# Designing a nanobody against DnaJ homolog subfamily B member 9

Target, DnaJ homolog subfamily B member 9: PHTTSPLLSRKDFYKILGVAPESNEDEIKKAYRKMALKFHPDKNSDADAEDKFKEIAEAYEILTDPKKRSIYDQFGEEGEK

Starting nanobody, numbered sequentially along the chain: QVQLQESGGGLVQAGGSLRLSCAASGSISGITRMGWYRQAPGKQRELVAAISSDGSLKYANSVKGRFTISRDNAANTVYLQMNSLKPEDTAVYYCNVIDLDSDDLYLMYWGQGTQVTVSS

Computed backbone of the complex, before any changes:
């Protein structure tokens, strides 16, 4: 199956952190701590570790700020309106 | 929490040199990594160079031998010496820091970016 172009794709922050959309802040923080350690660029030499760490850090920032999370849940990553 | 201030960008002719600086300030707990990424128009942001708290260095293949990263731990400042610059080095260069805070969270911070333009 062919997906839409990469320019139209949006990130799924819950999937990036491996948590359910109904997860509370404590569950999100716990997931981030685990993922950030796993993909820290100094500890993980995989070619994509840099990009993964950036993605999980962005997901954490958005999902742990109540206002940013509310906007994301309503409008997605693009935050229209 | 942590604020990053880049400087040193600008316009330079091919073959020339520039030195970027980035100073971290604010509520710094324990910076584990400092580095530089760059993003050219229409391209993904890519790692250019990084230096870890233990002194380990990492460079993109495209800049090895031309760019040198260093840090001043006392000043929480990272530098990127860019020699033998090429037009393809033209991009916005972003300072990046990973800090391990008092809650044992690795937090990533970005600077606002500084434009580097290399003319032929």
């Amino acid at each position: 199956p062919h997906t839409t172009s990469p320019l139209l794709s949006r990130k799924d922050f819950y999937k990036i952190l491996g948590v359910a959309p109904e997860s509370n802040e404590d569950e999100i923080k716990k997931a981030y701590r685990k993922m950030a350690l796993k993909f820290h660029p100094d500890k993980n030499s995989d070619a994509d570790a840099e990009d993964k760490f950036k993605e999980i850090a962005e997901a954490y920032e958005i999902l742990t700020d109540p206002k940013k999370r509310s906007i994301y849940d309503q409008f997605g990553e693009e935050g229209e309106k | 929490q942590v604020q990053l201030q880049e400087s040193g960008g600008g316009l330079v002719q091919a073959g020339g040199s520039l030195r970027l600086s980035c100073a971290a300030s604010g509520s710094i707990s324990g910076i584990t990594r400092m580095g530089w990424y760059r993003q050219a128009p229409g391209k993904q942001r890519e790692l250019v160079a990084a230096i870890s708290s233990d002194g380990s260095l990492k460079y993109a293949n495209s800049v090895k031998g031309r760019f040198t990263i260093s840090r001043d731990n006392a000043a929480n400042t990272v530098y990127l010496q860019m020699n033998s610059l090429k037009p393809e080095d033209t991009a916005v260069y972003y300072c990046n820091v990973i800090d391990l805070d008092s809650d044992d969270l690795y937090l990533m911070y970005w600077g606002q970016g500084t434009q580097v333009t290399v003319s032929s």

All structures and binding effects described here are computed predictions, and none has been measured.

## CDR3 against the target's helices

The nanobody's Tyr106 rests against target Ala36, Leu37, His40 and Phe53, and its backbone hydrogen-bonds to target Tyr32. What does Tyr106→Arg do?

Prediction: It is predicted to diminish binding, and the candidate has no reliable placement on the target. A flexible, charged side chain probably suits this largely nonpolar patch less well than an aromatic ring.

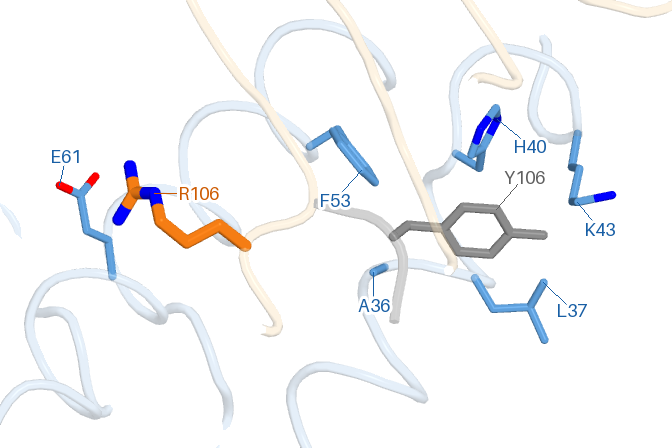
Tyr106→Arg, overlaid on the earlier pose near target Leu37, His40 and Phe53, with the old side chain gray, the new one orange and target residues blue. Only one of the repeated predictions is pictured each time, with dashes for its possible hydrogen bonds; a bond that most other predictions lack is treated as absent in the text.

What about Tyr106→Gly, which removes the side chain from the same patch?

Prediction: Predicted binding is much weaker, again with an uncertain pose. Glycine probably leaves the patch uncovered and may also loosen the loop.

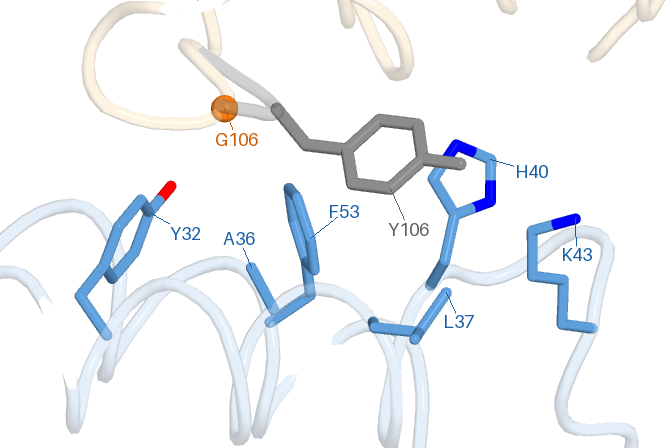
Tyr106→Gly, overlaid on the earlier pose near target Tyr32, Leu37, His40 and Phe53.

Next door, the nanobody's Leu105 lies against target Lys29, Tyr32, Arg33 and Tyr60. How does Leu105→Asp fare?

Prediction: The candidate is predicted to bind far worse, and its position cannot be trusted. Despite the two basic neighbours, this site probably needs a hydrophobic group against the tyrosine rings and the carbon stems of lysine and arginine. The starting nanobody remains the best design so far.

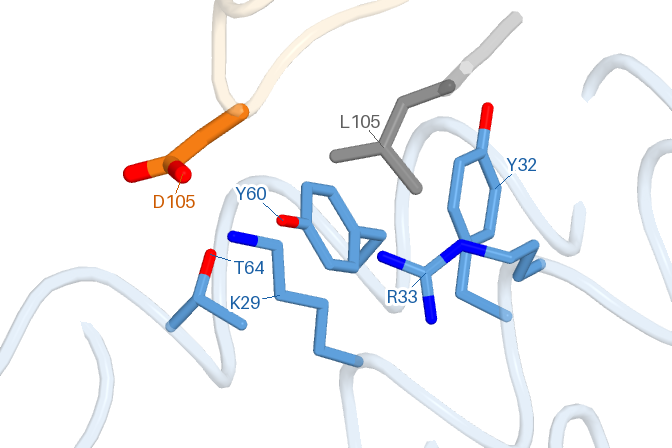
Leu105→Asp, overlaid on the earlier pose near target Lys29, Tyr32, Arg33 and Tyr60.

## The binding loops and their margins

Leu57, in the nanobody's CDR2, makes no lasting contact with the target. What follows from Leu57→Thr?

Prediction: The modelled interaction gets stronger, and the substitution is carried forward. Threonine makes no lasting contact either, so the contacts do not explain the gain.

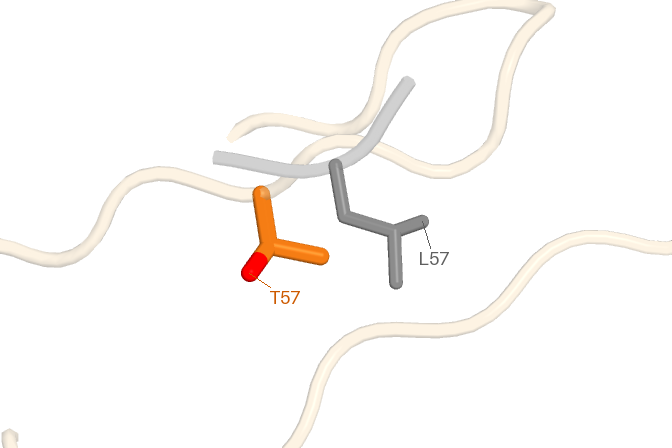
Leu57→Thr, with no target residue close enough to be drawn.

In this design, the nanobody's Tyr106 keeps its earlier partners and also reaches target Lys43. What happens with Tyr106→Leu?

Prediction: It underperforms badly in silico, with no dependable pose. Hydrophobicity alone seems insufficient here, perhaps because leucine lacks tyrosine's reach and flat face.

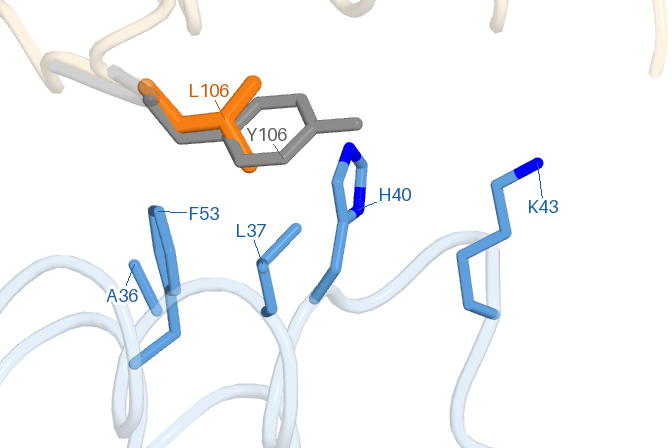
Tyr106→Leu near target Ala36, Leu37, His40, Lys43 and Phe53.

The nanobody's Asp104, in CDR3, only grazes target Arg33. What is the effect of Asp104→Gly?

Prediction: Predicted binding is about the same, and the substitution is not kept. The glycine backbone hydrogen-bonds to target Arg33, which suggests that the acidic side chain is dispensable.

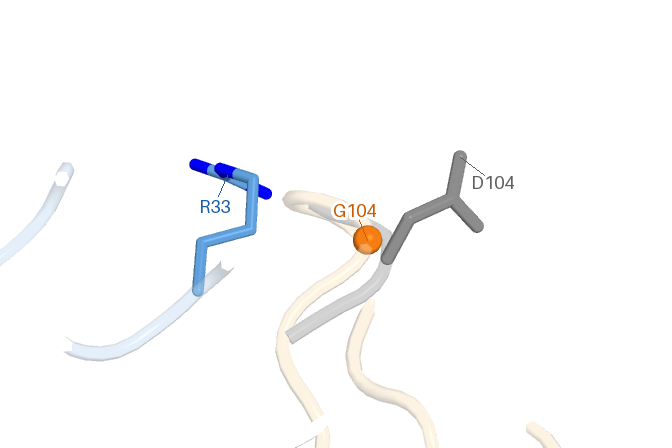
Asp104→Gly beside target Arg33.

How does Tyr106→Val do, placing a short, branched nanobody side chain where the ring meets target Leu37, His40 and Phe53?

Prediction: The modelled interaction gets much weaker, and the pose is unresolved. Arginine, glycine, leucine and valine all fall short, with long arginine costing least, so the site probably rewards reach and especially a broad ring.

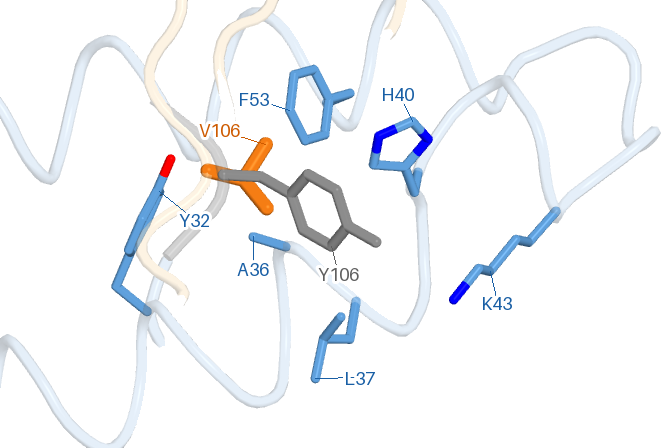
Tyr106→Val near target Tyr32, Leu37, His40 and Phe53.

The nanobody's Thr32, in CDR1, hydrogen-bonds to target His40, while its Leu107, in CDR3, leans on target Tyr60. What do Thr32→His and Leu107→Asn do together?

Prediction: The pair is predicted to diminish binding sharply and leaves no credible pose. Histidine may be too bulky for threonine's hydrogen bond, and asparagine too polar for the tyrosine ring, but their effects cannot be separated.

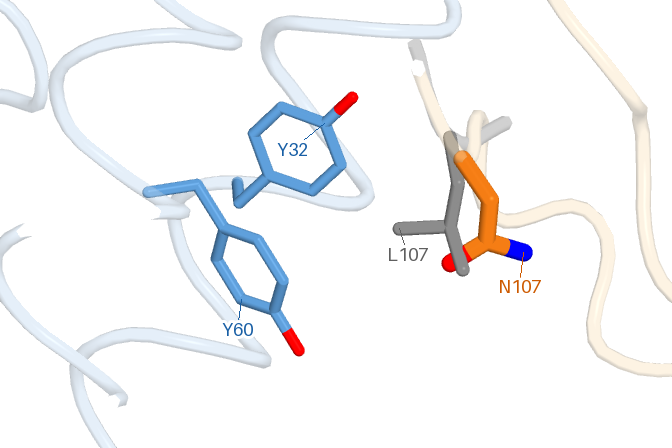
Leu107→Asn, overlaid on the earlier pose near target Tyr32 and Tyr60.

Asp99, early in the nanobody's CDR3, has no persistent partner on the target. What comes of Asp99→Gly?

Prediction: The candidate is predicted to bind better and becomes the best design so far, retaining Thr57. Glycine has no persistent partner either. Extra loop freedom or the loss of a charge could help, but the contacts offer no explanation.

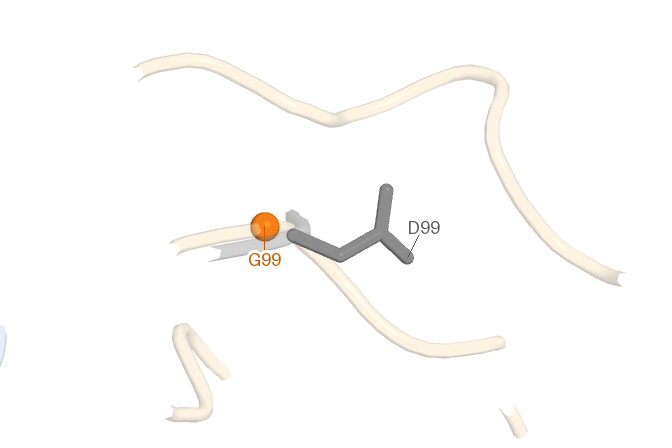
Asp99→Gly, with no target residue near enough to be drawn.

## Around the target's Glu50

The nanobody's Arg33, in CDR1, sits against target Pro41 and forms salt bridges with target Asp42 and Glu50. What does Arg33→His change?

Prediction: The modelled interaction is essentially level, so arginine stays. Histidine touches all three residues and hydrogen-bonds to both acids, which may make up for the salt bridges.

Other contacts shift too. The nanobody's Ala50 meets target Glu50, its Ser53 backbone hydrogen-bonds to target Asp42, and its Lys58 hydrogen-bonds to the backbone of target Asp46. Meanwhile, its Tyr106 leaves target Lys43 and its Met108 leaves target Ala57.

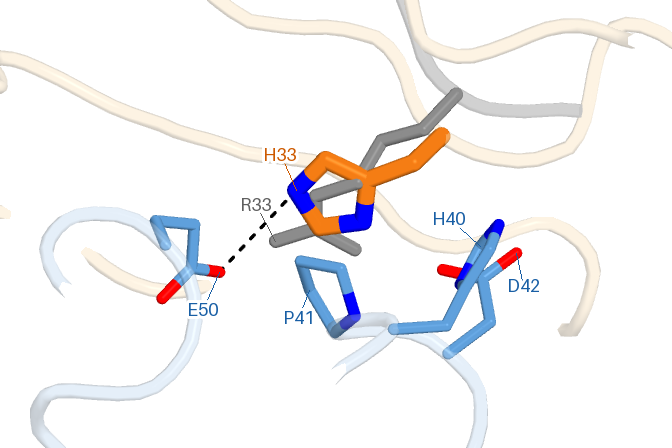
Arg33→His near target His40, Pro41, Asp42 and Glu50.

Lys58, in the nanobody's CDR2, only brushes target Glu50 in the best design so far. How does Lys58→Tyr compare?

Prediction: Predicted binding is weaker, and lysine is retained. Tyrosine finds no stable contact, although the nanobody's Thr32 now presses against target His40. Lysine's positive charge probably helps near this acidic patch even without close contact.

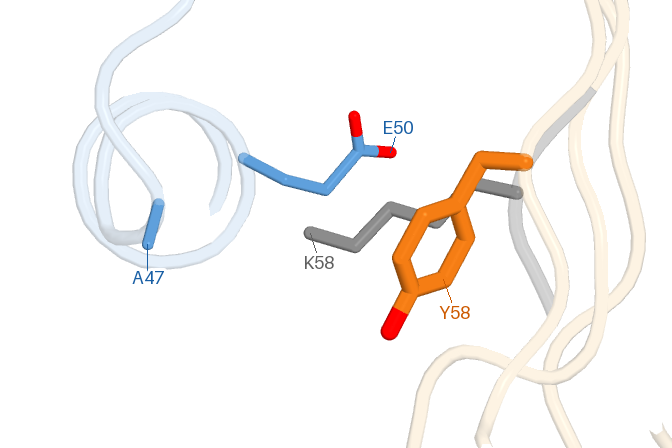
Lys58→Tyr near target Ala47 and Glu50.

The nanobody's Ala50, also in CDR2, makes marginal contact with target Glu50. What is the result of Ala50→His?

Prediction: This candidate underperforms in silico and is set aside. Histidine only skims target Pro41 and Glu50, so its bulk may crowd neighbouring side chains without adding a useful contact.

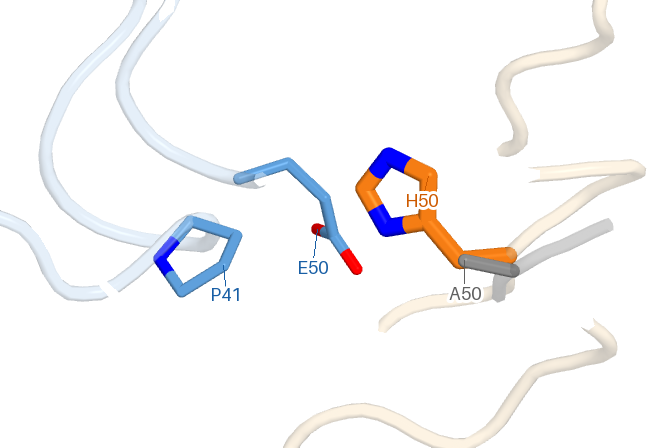
Ala50→His near target Pro41 and Glu50.

## The loops near the target's Lys29, Asp42 and Tyr60

The nanobody's Ile28, in CDR1, has no regular target contact, while its Leu107 now lies against target Tyr32 and Tyr60. What do Ile28→Thr and Leu107→Ile do together?

Prediction: The pair is predicted to boost binding, and both are carried forward. Thr28 stays clear of the target, and Ile107 keeps both tyrosine contacts. The nanobody's Thr32 gains packing against target His40, while its Tyr106 loses touch with target Lys43. Isoleucine plausibly preserves a hydrophobic fit, but neither substitution can be credited alone.

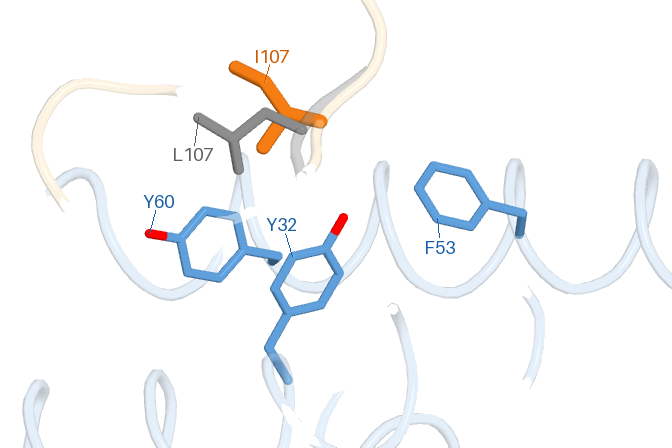
Leu107→Ile near target Tyr32, Phe53 and Tyr60.

Asp103, in the nanobody's CDR3, forms a salt bridge with target Lys29 and a backbone hydrogen bond to target Arg33. What happens with Asp103→Arg?

Prediction: The candidate is predicted to bind much worse and is dropped. The backbone bond survives, but the salt bridge is gone. The nanobody's Ile107 also loses both target tyrosines, and its Thr32 loses its packing against target His40. A positive charge beside two basic target residues probably causes repulsion that unsettles the loop.

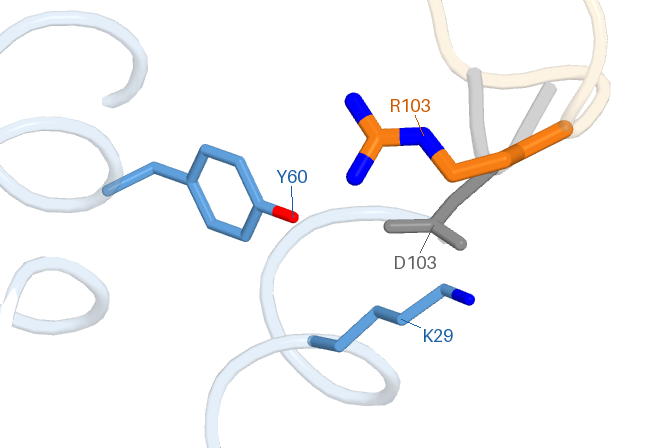
Asp103→Arg near target Lys29 and Tyr60.

In the nanobody's CDR2, Ser52 and Ser53 both hydrogen-bond to target Asp42, with Ser53 also using its backbone. How do Ser52→Ala and Ser53→Asp fare as a pair?

Prediction: The modelled interaction gets weaker, so both serines stay. Ala52 makes only faint contact with target Asp42, and Asp53 brings a like charge close to it. Lost hydrogen bonds and repulsion are both plausible causes, and the share of each substitution is unknown.

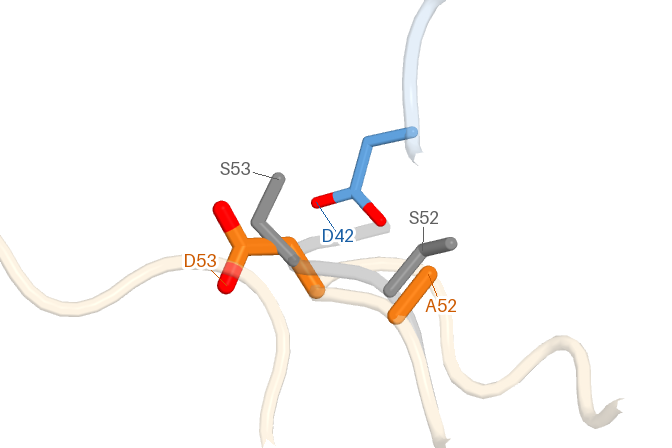
Ser52→Ala and Ser53→Asp beside target Asp42.

The nanobody's Asp101, in CDR3, makes glancing contact with target Tyr60. What does Asp101→Asn do?

Prediction: It outperforms the best design so far in silico and is kept. Asparagine has no sustained target contact, so the contacts do not account for the gain. Removing a charge from an acidic loop may help.

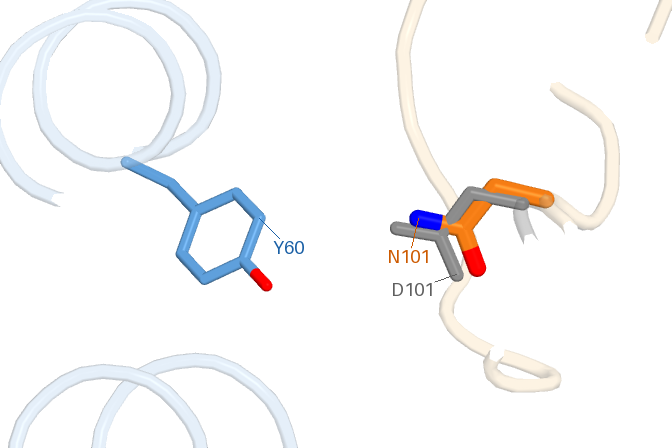
Asp101→Asn near target Tyr60.

## The whole interface

The best design overall carries Ile28→Thr, Leu57→Thr, Asp99→Gly, Asp101→Asn and Leu107→Ile. It is predicted to bind far better than the starting nanobody, and its interface is modelled with confidence.

Final nanobody: QVQLQESGGGLVQAGGSLRLSCAASGSTSGITRMGWYRQAPGKQRELVAAISSDGSTKYANSVKGRFTISRDNAANTVYLQMNSLKPEDTAVYYCNVIGLNSDDLYIMYWGQGTQVTVSS

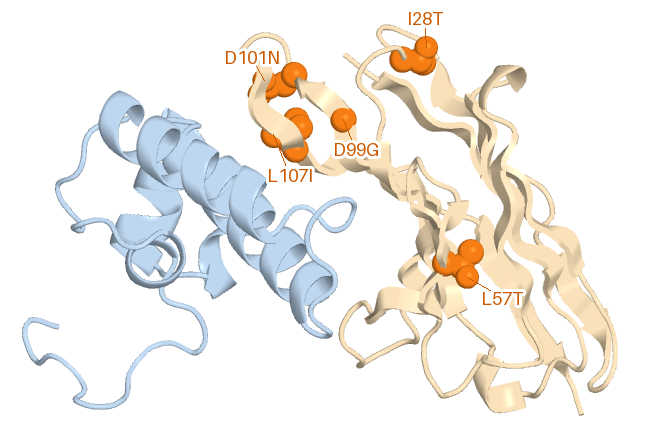
The final complex, with the target pale blue, the nanobody pale orange and the side chains that differ from the start shown as orange spheres.

What does this target want from a binder?

The predictions favor a hydrophobic CDR3 core. The nanobody needs leucine-like packing at 105, against target Lys29, Tyr32, Arg33 and Tyr60, and tyrosine at 106, against target Leu37 and His40. Leucine or isoleucine suits 107, beside target Tyr32. The nanobody's Ile98, Met108 and Trp110 extend this surface around target Phe53 and Lys54, though no substitution tests them.

Around the core, the predictions favor complementary polar groups on the nanobody: an acid at 103 for target Lys29, serines at 52 and 53 for target Asp42, and threonine at 32 for target His40. The evidence for the serines and threonine comes from paired substitutions. Near target Glu50, they favor arginine or histidine at nanobody position 33, lysine at 58 and a small residue at 50.

The gains come mostly at nanobody positions with little or no target contact, where threonine at 57, glycine at 99 and asparagine at 101 are favored for reasons that remain uncertain. The changes to avoid are removing the ring at 106, putting an acid at 105, and placing like charges next to target Lys29 or, probably, Asp42.